Variants of a nanobody against a bacterial substrate-binding protein

The surface covered by this nanobody was a mostly helical face of a branched-chain amino acid ABC transporter substrate-binding protein from Bacillota. All three binding loops, CDR1, CDR2 and CDR3, reached it. Every structure and binding outcome here was predicted by computer, and none was measured.

Target sequence: MSIIETNKIDAMGISKDEEGLILMLADHLDWKNEPEHLTLLQDKINAYLGFIESNQHSDTYPNIVFEYYVIDVRFKYKATENCLKFFEAINTQLREFNIQVVKSED

Starting nanobody: QLQLVESGGGLVQAGGSMRLSCAASGTLDFSAIGWHRQAPGKQRELVARIVSGLTRYDDSVKGRFTISRDNTKNTVYLQMNSLKVEDTAVYYCAANVVYRLEDYVEVSEYWGQGTQVTVSS

The predicted pose of the binder on its target:
């Protein structure tokens, strides 16, 4: 179990193909205040990008060079259309860094 | 509506240093911001790009140029060291800004007017 205890990352693990780092972001908020919710998501995603940029994952996975990164947002409440459009917009900008933001719903 | 204004260009001797600034009239939070340059008779090319602290550089400037941003001033910088004659160009600041509006999300591209950098031998 590879959970980072000293940072803002909720959980992380190595992808099935062993080439990527998966960073899990738990989102428990409903969508009653969508603008505020999207702002909190943006702030959290920026913190995750800072974690990637600073190579903090090397504290858990020393000497591993990942080919790509996935920020996996796990929604308790189904993501809105505006949230999905937001993810698409930021993914376009993050593609050149081999980073993508994806959703998971259960 | 976002305005980008470049400054800091001018004449410099080869081997010298110069810092360019790009001031934005609004927040650049989740924006991809970059510096491009265009030498006479050549196509505009990406020099450096920053997205939320992540940076990328053209191979010709790696190790010599550093892009950075100051979110409190809505300003992006390009520190240029060990300048060469071939760095002579008009340098443009550009941003791809993600807007979250009431009904939709969009990305808008903005360009500054450019600042001349001339490197003399």

Residues were numbered sequentially along each chain, not by an antibody scheme. Each candidate was built on the current lead, initially the starting nanobody, and compared with it.

1. L54I/V98Y changed a CDR2 leucine lying against target E53, F97 and I99, and a CDR3 valine resting on target F86 and A89. Predicted affinity fell sharply. The nanobody could no longer be placed reliably. Either new side chain might have fitted poorly, isoleucine through its branching or tyrosine through its bulk.

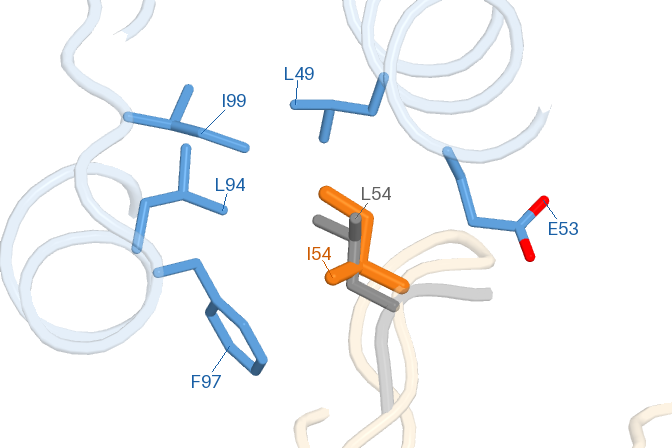
Binder L54I, old side chain gray and new orange, with target L49, E53, L94, F97 and I99 in blue. The close-ups each come from a single predicted structure, whose polar contacts are dashed; the description keeps to bonds found in a majority of the models.

2. T55Y/D103S altered two marginal residues, a CDR2 threonine grazing target F97 and a CDR3 aspartate grazing target N82. Predicted affinity fell. The tyrosine leaned on target E53 and the serine stayed marginal, neither of which explained the loss.

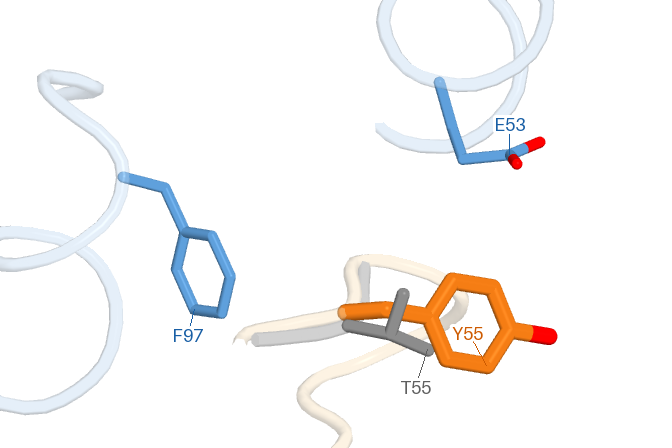
Binder T55Y with target E53 and F97.

3. T55F changed only that threonine at the edge of target F97. Again, predicted affinity dropped. The phenylalanine hardly reached F97, although binder R56 gained contact with target E96. An aromatic ring seemed ill suited to position 55.

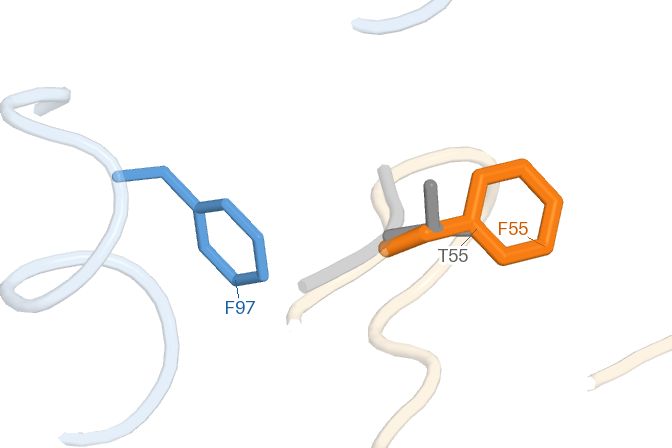
Binder T55F beside target F97.

4. R56Y replaced a CDR2 arginine lying against target F97. The fall in predicted affinity was steep, and no dependable binding arrangement emerged. With acidic target E96 nearby, this position probably needed a flexible, positively charged side chain.

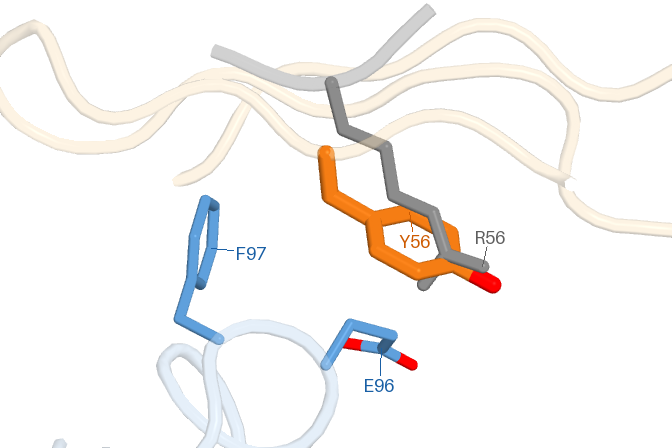
Binder R56Y with target E96 and F97.

5. S31T/V51I enlarged a CDR1 serine that brushed target Q93 and a CDR2 valine seated on target F97. The pair lowered predicted affinity. The isoleucine also reached target Q93 and L94, but binder N96 lost its backbone hydrogen bond to Q93. Added bulk may have disturbed the fit around that glutamine.

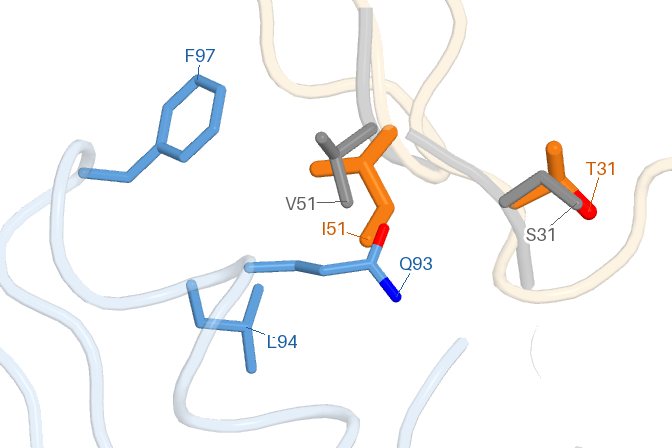
Binder S31T/V51I with target Q93, L94 and F97.

6. R100I replaced a CDR3 arginine that lay against target L38 and F86 and hydrogen-bonded to target T39 and Q42. Predicted affinity rose sharply, and this became the current lead. The isoleucine gave up those bonds and nestled among target P35, L38, Q42 and F86. Target N82 gained a backbone hydrogen bond with binder D103 and contact with binder V105. The largely nonpolar patch apparently preferred a compact hydrocarbon to a charge that is costly to bury.

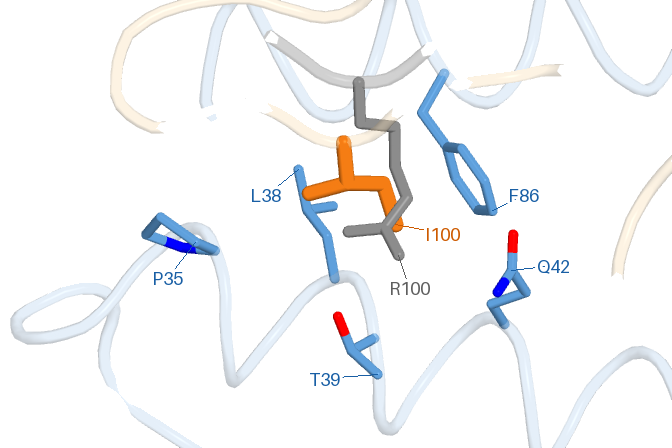
Binder R100I with target P35, L38, T39, Q42 and F86.

7. Y104G removed a CDR3 ring that only skimmed target N82. Predicted affinity rose, and the mutation was carried forward. The glycine was just as peripheral, and binder D103 lost its backbone bond to N82. Glycine's backbone freedom may have let the loop settle more comfortably.

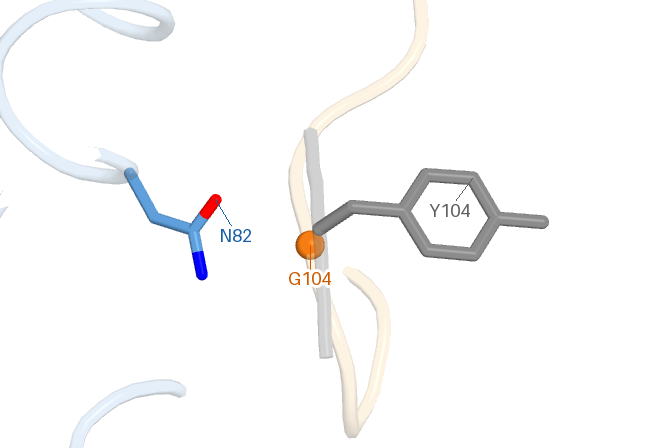
Binder Y104G beside target N82.

8. G53H added a side chain where CDR2 made only faint contact with target E53. Predicted affinity held steady, so the glycine stayed. The histidine met target G50 and E53, but that extra contact seemed to be worth little.

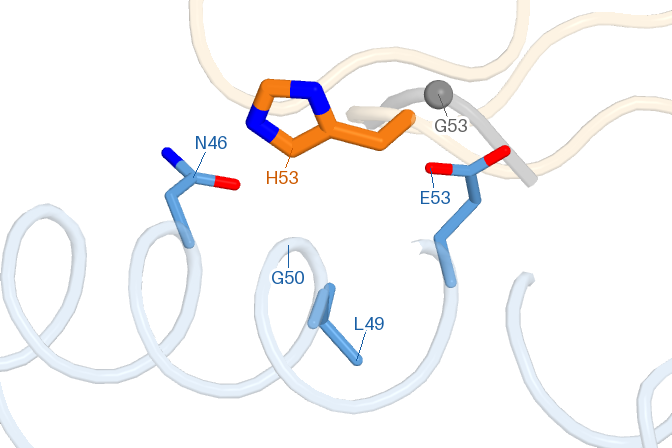
Binder G53H with target N46, L49, G50 and E53.

9. G104L returned bulk to the CDR3 position on the fringe of target N82. Predicted affinity went down. The leucine scarcely engaged the target, though binder D103 regained its backbone bond to N82. That bond had now accompanied both less favored residues, suggesting that loop freedom mattered more.

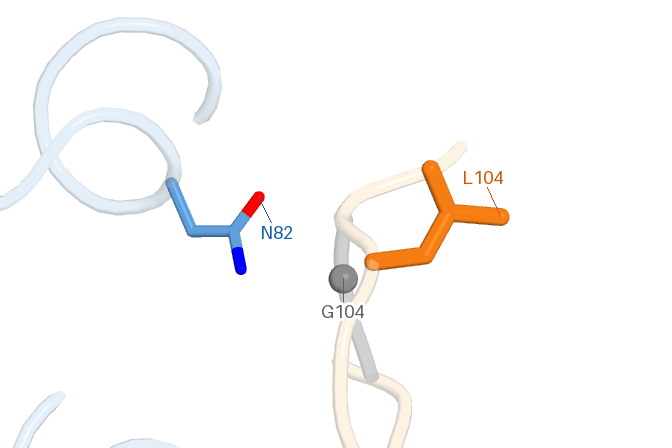
Binder G104L beside target N82.

10. G53V/E109D changed the glycine near target E53 and shortened a CDR3 glutamate with no lasting target contact. A rise in predicted affinity made this the current lead. The valine rested against E53, while the aspartate stayed out of the interface. Target Q93 gained contact with binder V51 and a hydrogen bond with binder N96, but lost its backbone bond with binder A32; binder F30 also left target L94. The loops may have reseated favorably, though neither mutation could be credited alone.

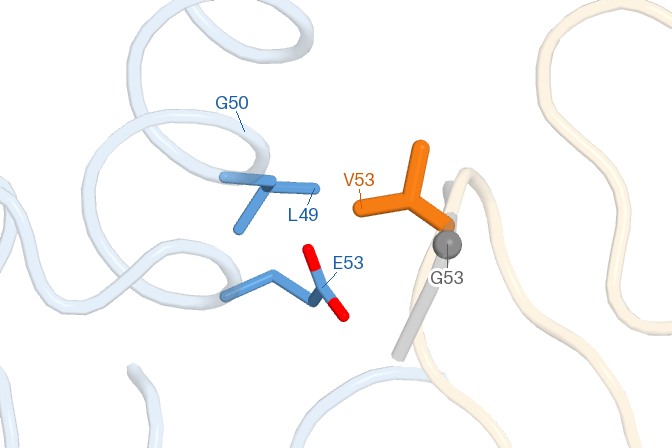
Binder G53V with target L49, G50 and E53.

11. R56K/I100Y exchanged the arginine, by now lying on target F97 and salt-bridged to E96, and the isoleucine among target P35, L38, Q42 and F86. Predicted affinity declined. The lysine traded the salt bridge for a hydrogen bond to the E96 backbone. The tyrosine bonded to Q42 but missed P35, and binder V98 lost contact with F86, perhaps because the ring crowded the patch.

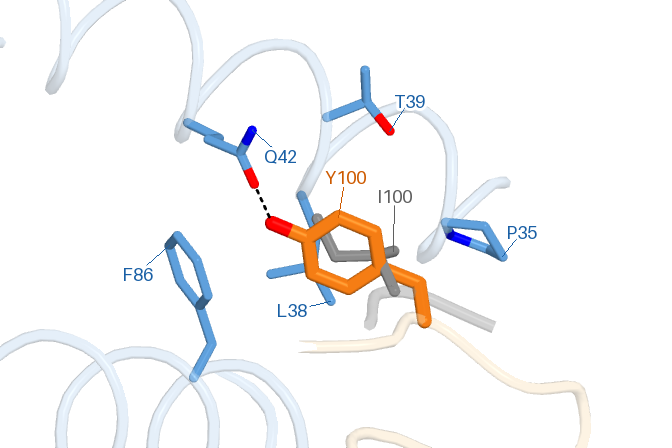
Binder I100Y with target P35, L38, T39, Q42 and F86.

12. S31Y/A32T enlarged two CDR1 residues, the serine brushing target Q93 and the alanine pressed against it. Together they reduced predicted affinity. The threonine hydrogen-bonded to Q93, but binder N96 lost its backbone bond there, and binder L54 slipped off target I99. As in candidate 5, crowding around Q93 was a plausible cause.

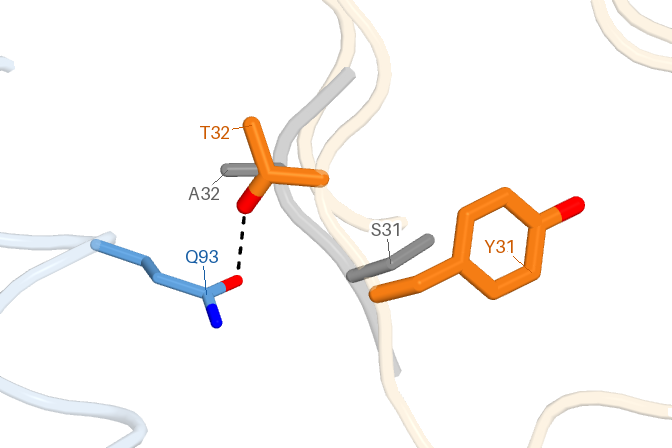
Binder S31Y/A32T beside target Q93.

13. L54H replaced the leucine that contacted target L49, E53, F97 and I99. Predicted affinity was essentially unchanged, and the leucine was retained. The histidine kept those neighbors, added target I52 and hydrogen-bonded to the L49 backbone. The cost of burying a polar ring may have offset these gains.

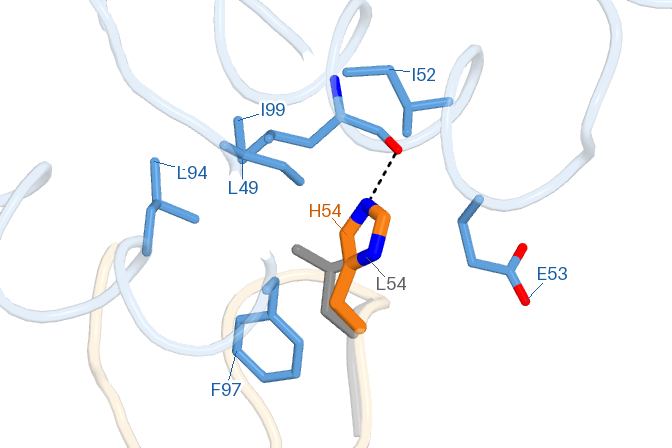
Binder L54H with target L49, I52, E53, F97 and I99.

14. V107T introduced a hydroxyl where a CDR3 valine lightly touched target A89. Predicted affinity stayed level, leaving the current lead in place. The threonine's contact was equally light, so polarity probably mattered little at this edge.

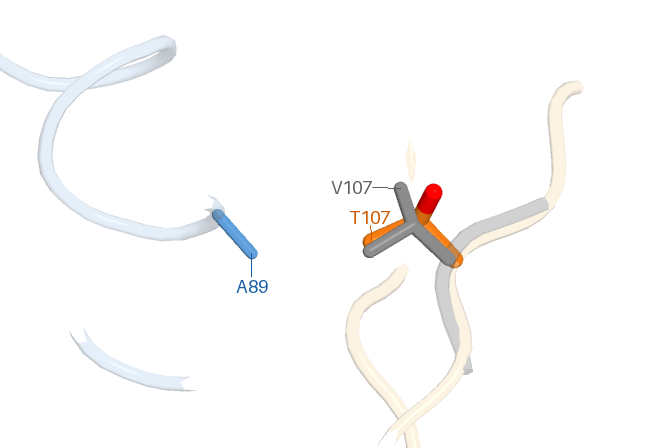
Binder V107T beside target A89.

15. R56K, this time alone, replaced the arginine at target E96 and F97. With no real shift in predicted affinity, it was not adopted. The lysine touched both residues without the salt bridge, so a long, positive side chain seemed sufficient. This pointed to I100Y as the likely liability in candidate 11.

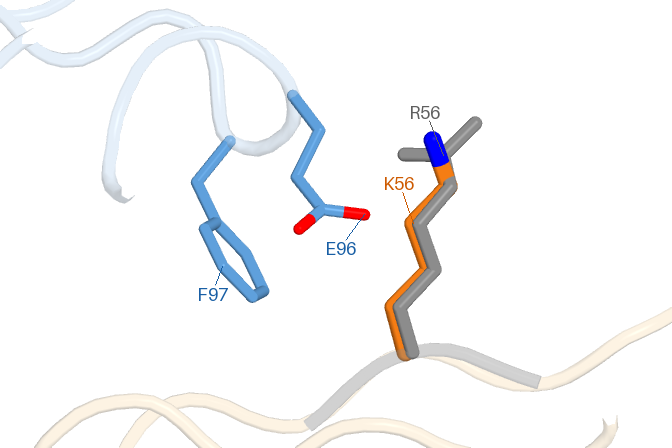
Binder R56K with target E96 and F97.

16. V53Y/L54W put large rings in place of the valine on target E53 and the leucine spanning target L49, E53, F97 and I99. Predicted affinity hardly moved, and neither was kept. The tyrosine added target G50, while the tryptophan reached target I52 and hydrogen-bonded to the L49 backbone. This corner appeared to accept bulk without rewarding it.

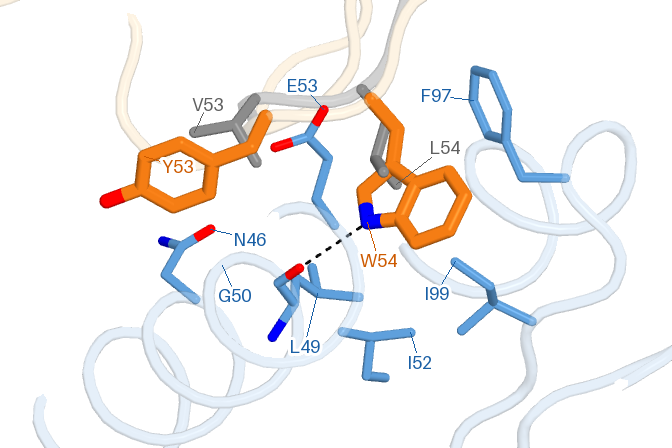
Binder V53Y/L54W with target L49, G50, I52, E53, F97 and I99.

17. E102W replaced a CDR3 glutamate in glancing contact with target P35. Predicted affinity remained about the same, and the glutamate stayed. Binder A32 recovered its backbone bond to target Q93, but the tryptophan itself only skirted P35, probably burying too little surface to help.

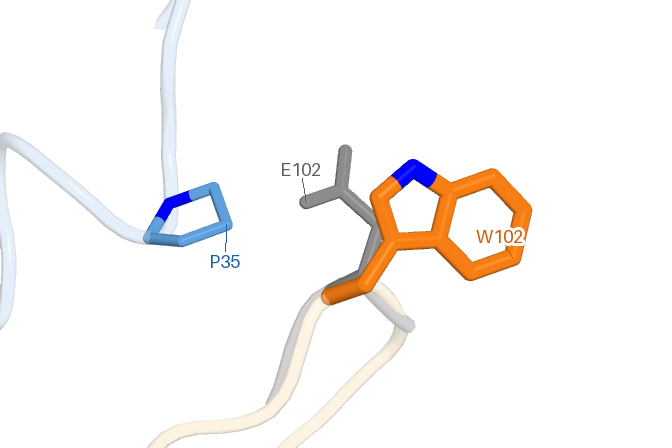
Binder E102W beside target P35.

18. I100L moved the branch point of the side chain set among target P35, L38, Q42 and F86. Predicted affinity was comparable, so the isoleucine remained. The leucine lost P35 but held the rest, suggesting that aliphatic character counted for more than exact shape.

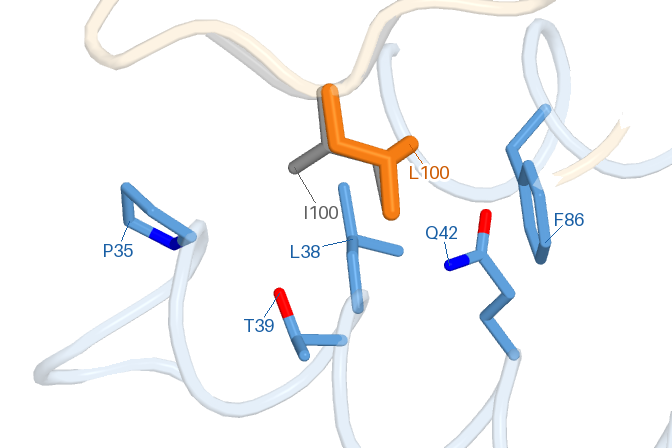
Binder I100L with target P35, L38, T39, Q42 and F86.

The best design overall was candidate 10, which carried G53V/R100I/Y104G/E109D. Its interface was modelled with confidence, and its predicted affinity stood far above that of the starting nanobody.

Final sequence: QLQLVESGGGLVQAGGSMRLSCAASGTLDFSAIGWHRQAPGKQRELVARIVSVLTRYDDSVKGRFTISRDNTKNTVYLQMNSLKVEDTAVYYCAANVVYILEDGVEVSDYWGQGTQVTVSS

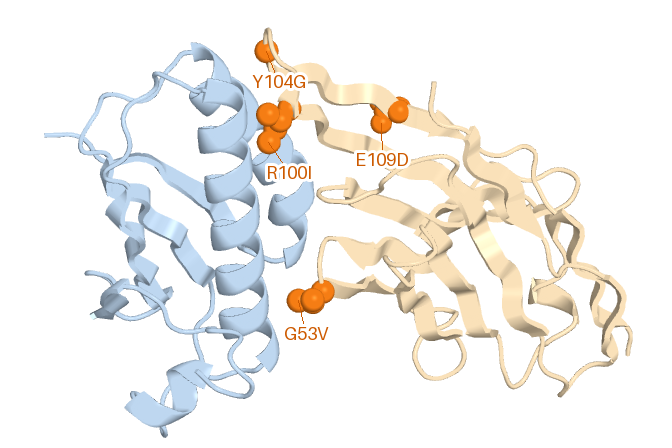
The final complex, target pale blue and binder pale orange, with side chains that differ from the start as orange spheres.

What, then, did this target want from a binder? Above all, the predictions favored isoleucine or leucine at binder position 100, against target L38 and F86, with nonpolar binder V98 and V105 sharing F86 and a glycine at 104. They favored arginine or lysine at binder 56, beside target E96 and F97. Binder F30 and V51 supplied further nonpolar contact, binder R49 a salt bridge to target E96, and binder S52 and N96 hydrogen bonds to target N46 and Q93, respectively. Binder 54 accepted leucine or a ring, and 53, 102 and 107 tolerated the changes tried.

The predictions disfavored arginine, and probably tyrosine, at binder 100, bulk at 104, aromatics at 55 or 56, and the L54I/V98Y pair. Around target Q93, they favored keeping binder 31, 32 and 51 small, since both paired enlargements there cost binder N96 its backbone hydrogen bond.